# Minibinder substitutions against a Streptomyces nitroreductase domain-containing protein

Target sequence: MPKSPLPETQADVLNVIRTRTVLRNYAPETIDDALVDRMLECMLAAPTASNKQAWSFVVVRDPANVRLLRAFSPGIIGTPSFVVVACVDRRLTAGLTGEISRKIYETSKLCVAMAVENLLLSAHALGFGGCPVSSFREEVLRHLLGLPEALEPVLLVPVGRAAQPPTPSDRRDKNEVISYEVWGNRTAEPAA

Starting binder: MKKVIEQVAKKYGILDSDLEFVEKVQIGDNIDYAFDTPDSRIIAAANKKTEEVLATWLYPNGII

All structures and effects on binding described here were computed, and none was tested experimentally.

## Round 1

Tyrosine in place of Val22, glutamate in place of Tyr59 and serine in place of Ile63 were predicted to impair binding severely. Tyr22 added hydrogen bonds to target Arg67 and Arg70, but Glu59 lost the packing against target Arg137, Ser63 only grazed the surface, and binder Ile64 lost its backbone pairing with target Ser135. These losses probably outweighed the gain.

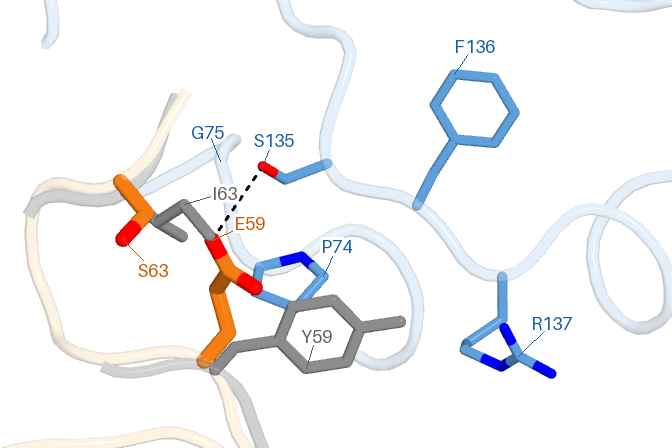
Glutamate in place of Tyr59 and serine in place of Ile63 (old side chains gray, new orange), with target Pro74, Ser135 and Arg137 (blue). Each close-up shows one of several predicted models, with close polar atoms joined by dashes; the text follows the consensus of the predictions, so the two can differ.

## Round 2

With aspartate in place of Glu23, leucine in place of Glu52 and valine in place of Ile63, the modelled interface improved, making this design the incumbent. Asp23 kept target Leu68 but gave up Ala71 and the salt bridge to Arg67. Val63 still lay against target Pro74 and Ser135, while position 52 made no lasting contact. The contacts do not explain the gain.

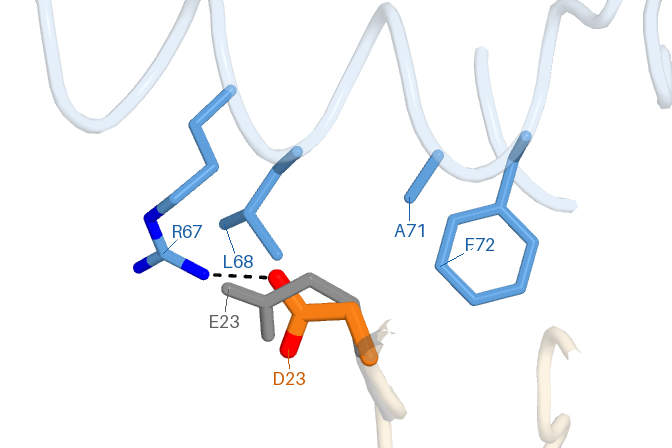
Aspartate in place of Glu23, with target Arg67, Leu68 and Ala71.

## Round 3

Glutamine in place of Lys24, glutamate in place of Arg41 and glutamine in place of Ile43 sharply reduced predicted binding. Position 24 stayed peripheral, but Glu41 lost the hydrogen bonds to the target backbone at Arg70 and Ala71. Gln43 hydrogen-bonded to target Arg137, yet its polar amide may have suited target Phe72 poorly.

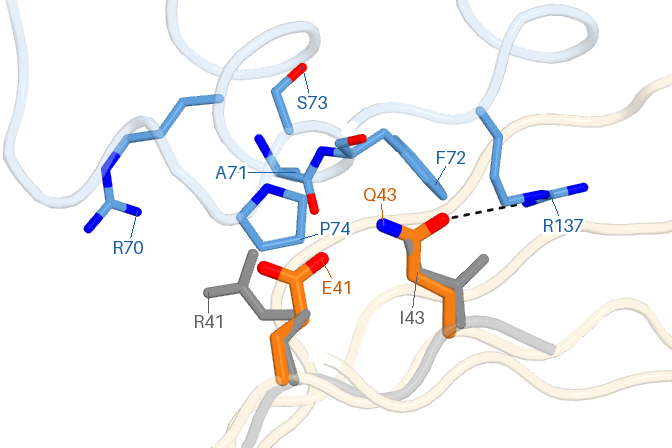
Glutamate in place of Arg41 and glutamine in place of Ile43, with target Arg70, Phe72 and Arg137.

## Round 4

Valine in place of Ile27, valine in place of Arg41 and alanine in place of Ile43 greatly reduced predicted binding. The binder could not be placed reliably. All three side chains shrank, plausibly removing too much packing against target Phe72, Pro74 and Val140.

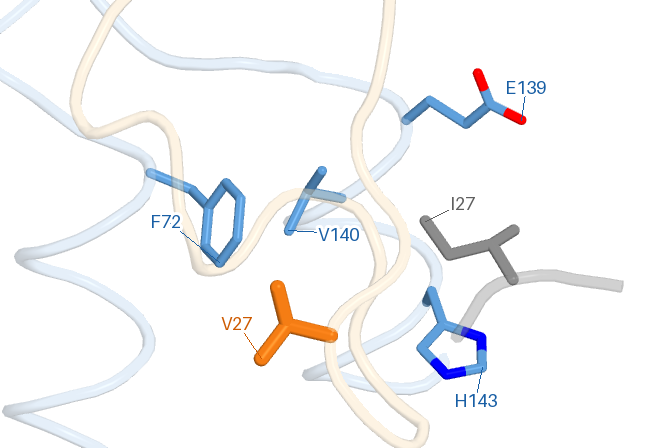
Valine in place of Ile27, overlaid on the incumbent's pose, with target Val140 and His143.

## Round 5

With glutamate in place of Trp57 and isoleucine in place of Val63, the modelled interface deteriorated markedly. Glu57 traded packing against target Arg137 for a salt bridge, and Ile63 lost target Pro74. This arginine may be better served by a broad aromatic surface than by an opposite charge.

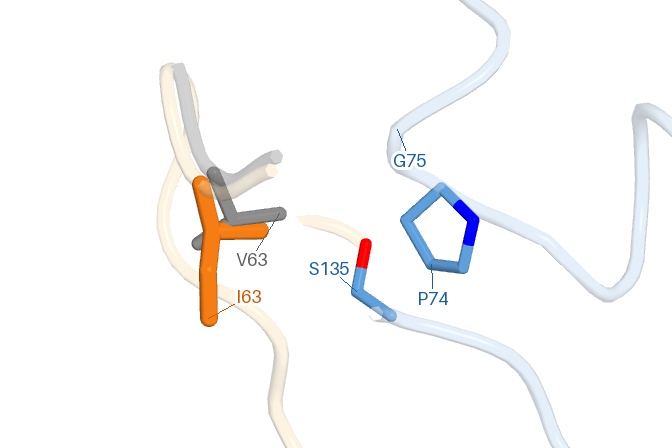
Isoleucine in place of Val63, with target Pro74 and Ser135.

## Round 6

Glutamine in place of Ile43, glutamate in place of Trp57 and histidine in place of Ile64 were predicted to impair binding greatly. No dependable binding mode emerged. Binder Ile43 and Trp57 had both rested against target Arg137, so making both polar may have undermined that patch.

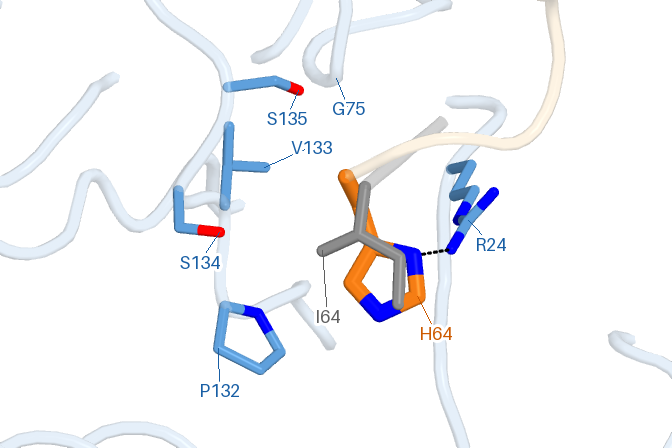
Histidine in place of Ile64, with target Arg24, Ser134 and Ser135.

## Round 7

Valine in place of Asp23 and lysine in place of Ile43 left predicted binding much reduced. The binder's placement was uncertain, but a positive charge where isoleucine had met target Phe72 and Arg137 would be expected to suit neither neighbor.

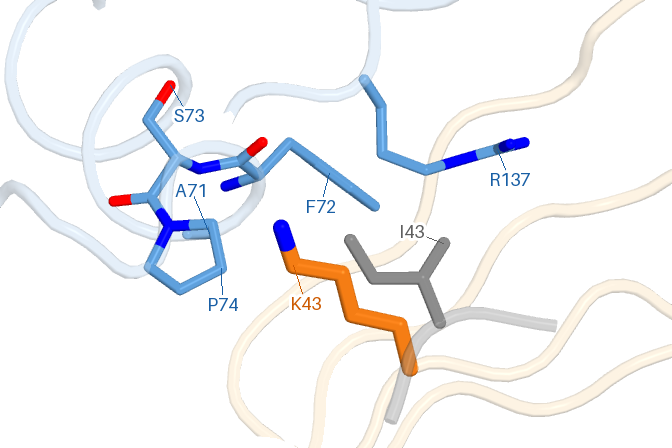
Lysine in place of Ile43, with target Phe72 and Arg137.

## Round 8

With glutamate in place of Asp32, glutamate in place of Leu52 and asparagine in place of Ile64, predicted binding was essentially unchanged, and the incumbent stayed. Glu32 formed a salt bridge with target Arg137 but left Phe72 and approached the like-charged Glu139. Asn64 hydrogen-bonded to target Arg24, and position 52 remained off the interface. Gains and losses may have cancelled.

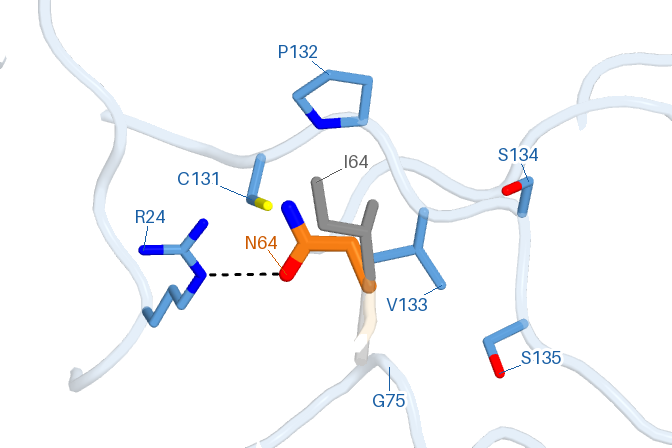
Asparagine in place of Ile64, with target Arg24 and Ser135.

## Round 9

Asparagine in place of both Asp23 and Asp32, with lysine in place of Trp57, reduced predicted binding. Asn23 moved from target Leu68 to Ala71, Asn32 lost target Phe72, and Lys57 let go of target Arg137. Binder Leu58 gained packing while Tyr59 and Val63 lost some, suggesting an unfavorable shift of the last strand.

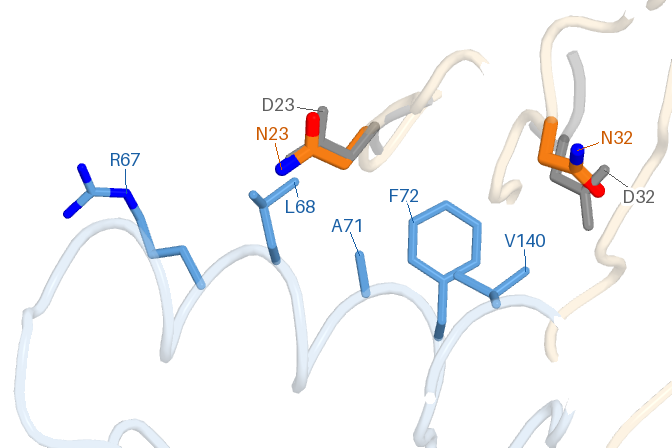
Asparagine in place of Asp23 and Asp32, with target Leu68, Ala71, Phe72 and Val140.

## Round 10

Threonine in place of Tyr33, valine in place of Ala34 and methionine in place of Ile64 were predicted to impair binding. Thr33 lost a marginal contact with target Phe72, Val34 kept target Ala71 and Phe72, and Met64 added target Pro132. Binder Val22 lost target Ala71, and binder Arg41 approached the like-charged target Arg70, perhaps because the bulkier Val34 displaced the sheet.

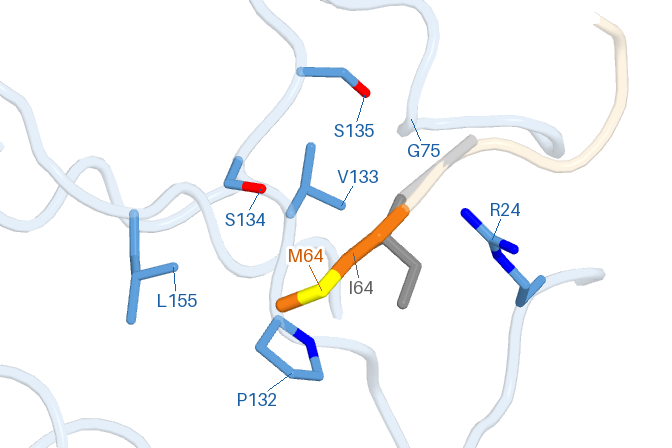
Methionine in place of Ile64, with target Pro132 and Ser135.

## Round 11

With tyrosine in place of Ile27 and methionine in place of Ile43, the modelled interface deteriorated. Tyr27 exchanged target Val140 for Glu139, while Met43 kept its partners and added target Pro74. Losing the hydrophobic contact with Val140, or methionine's flexibility, may have been responsible.

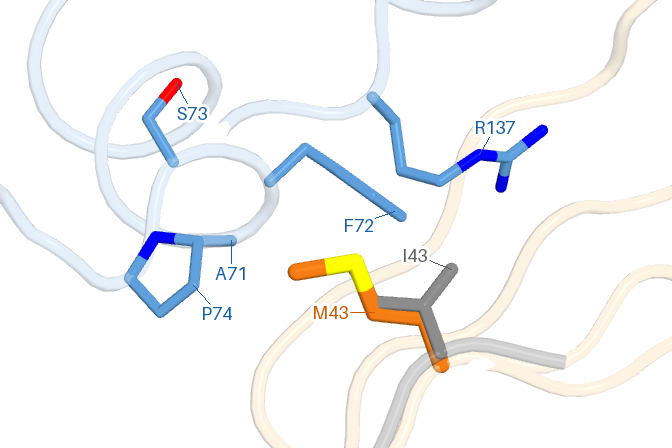
Methionine in place of Ile43, with target Phe72, Pro74 and Arg137.

## Round 12

Arginine in place of Lys10, tryptophan in place of Asp32 and glutamine in place of Ile64 were predicted to improve binding, and all three were carried forward. Trp32 kept target Phe72 and Val140 and extended onto Arg137 and Glu139. Gln64 paired its backbone with target Ser134 as well as Ser135, and binder Tyr59 gained a hydrogen bond to target Arg137. Position 10 lay off the interface, so broader packing and added hydrogen bonds are the likelier causes.

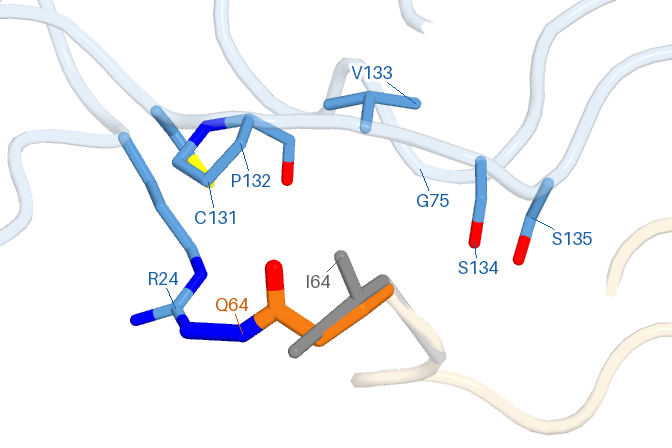
Glutamine in place of Ile64, with target Ser134 and Ser135.

## Round 13

Glutamate in place of Trp32, isoleucine in place of Val63 and asparagine in place of Gln64 reduced predicted binding. Glu32 formed a salt bridge to target Arg137 but lost Phe72, and binder Tyr59 disengaged from that arginine. Ile63 only skimmed the surface, while Asn64 reached target Arg24. The new polar contacts apparently did not repay the lost packing.

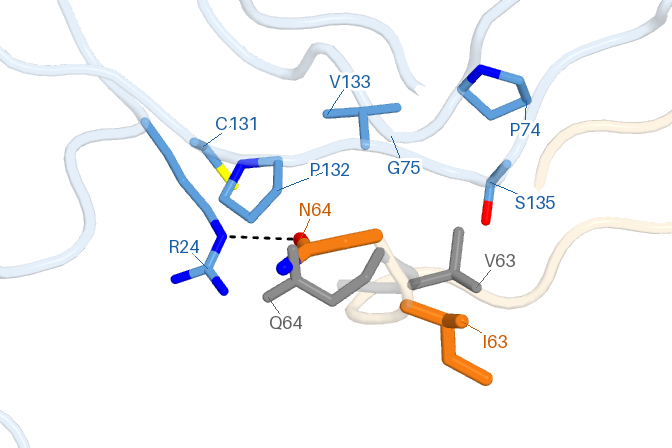
Isoleucine in place of Val63 and asparagine in place of Gln64, with target Arg24, Pro74 and Ser135.

## Round 14

With leucine in place of Ile43 and glycine in place of Tyr59, the modelled interface deteriorated severely. Leu43 lost only target Pro74, whereas Gly59 kept none of the tyrosine's contacts with target Pro74, Ser135 and Arg137. Binder Val63 and Gln64 also lost contacts, suggesting that the ring had supported the terminal loop.

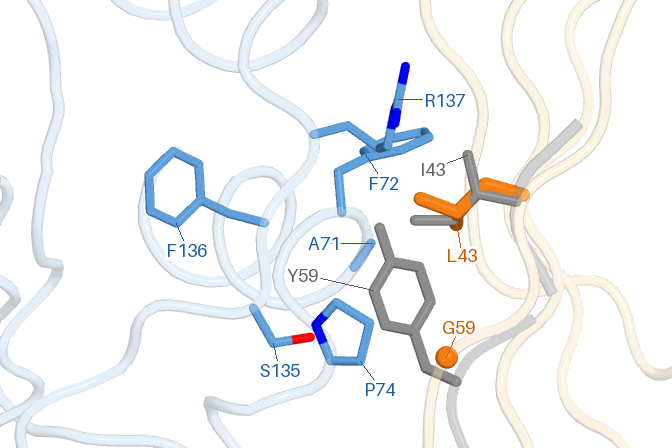
Leucine in place of Ile43 and glycine in place of Tyr59, with target Pro74, Ser135 and Arg137.

## Round 15

Isoleucine in place of Ala34, methionine in place of Ile43 and isoleucine in place of Gln64 were predicted to impair binding heavily. The modelled complex was too uncertain to assign contacts. Crowding is one possibility, since the small Ala34 had sat directly against target Ala71 and Phe72.

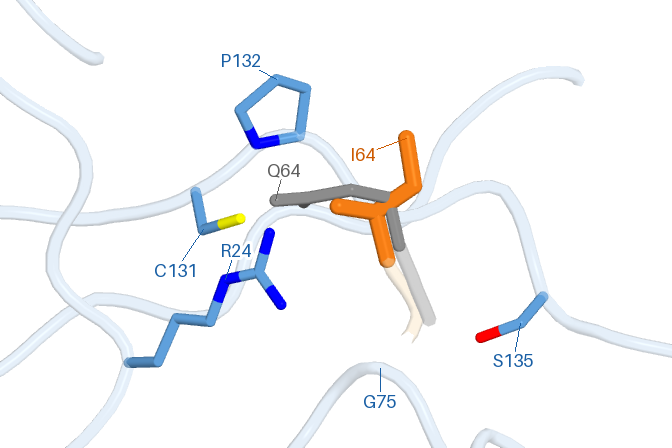
Isoleucine in place of Gln64, with target Cys131, Pro132 and Ser135.

## Round 16

Threonine in place of both Asp23 and Ile43 strongly reduced predicted binding. Thr23 moved from target Leu68 to Phe72, and the smaller Thr43 lost target Pro74. Binder Gln26 lost its hydrogen bond to target His143, and binder Tyr59 and Val63 lost packing, suggesting a widespread loosening.

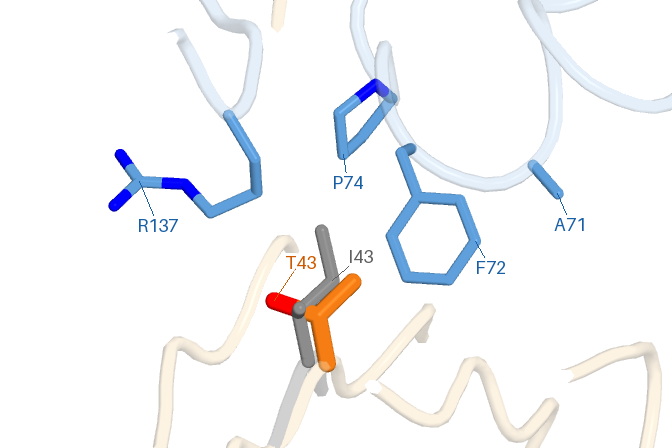
Threonine in place of Ile43, with target Phe72, Pro74 and Arg137.

## Round 17

With aspartate in place of Glu20 and glutamate in place of Ala45, the modelled interface improved, giving a new incumbent. Neither position touched the target consistently before or after, so the contacts leave this gain unexplained.

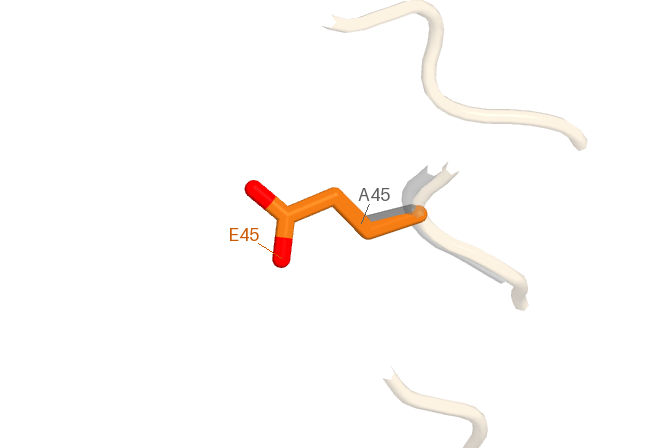
Glutamate in place of Ala45, with no target residue near enough to draw.

## What the predictions favor

The best design, predicted to bind far better than the start, combined the substitutions of rounds 2, 12 and 17.

Final binder: MKKVIEQVARKYGILDSDLDFVDKVQIGDNIWYAFDTPDSRIIAEANKKTELVLATWLYPNGVQ

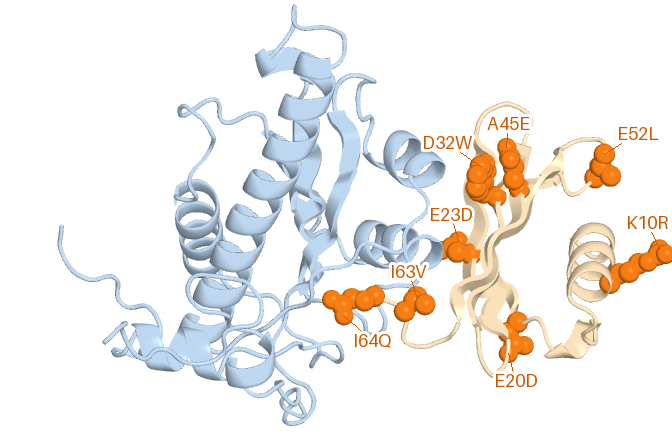
The final complex, with the target pale blue, the binder pale orange and substituted side chains as orange spheres.

No substitution was tested alone, so preferences at single positions are inferences. The predictions favor a hydrophobic sheet face over target Phe72, Pro74, Arg137 and Val140. In the binder, that means isoleucine at 27 and 43, a small alanine at 34, and aromatic rings at 32, 57 and 59.

Around this face, they favor hydrogen bonds to the target backbone, from binder Arg41 to target Arg70 and Ala71, and from binder Gln64 to target Pro132, Ser134 and Ser135. A compact valine at binder position 63 appears to fit against target Pro74 and Ser135.

The predictions argue against enlarging binder Ala34, removing Arg41, or trading aromatic packing for a salt bridge to target Arg137. They most consistently disfavor replacing binder Ile43: every design that did so had reduced predicted binding, even when the new side chain was hydrophobic.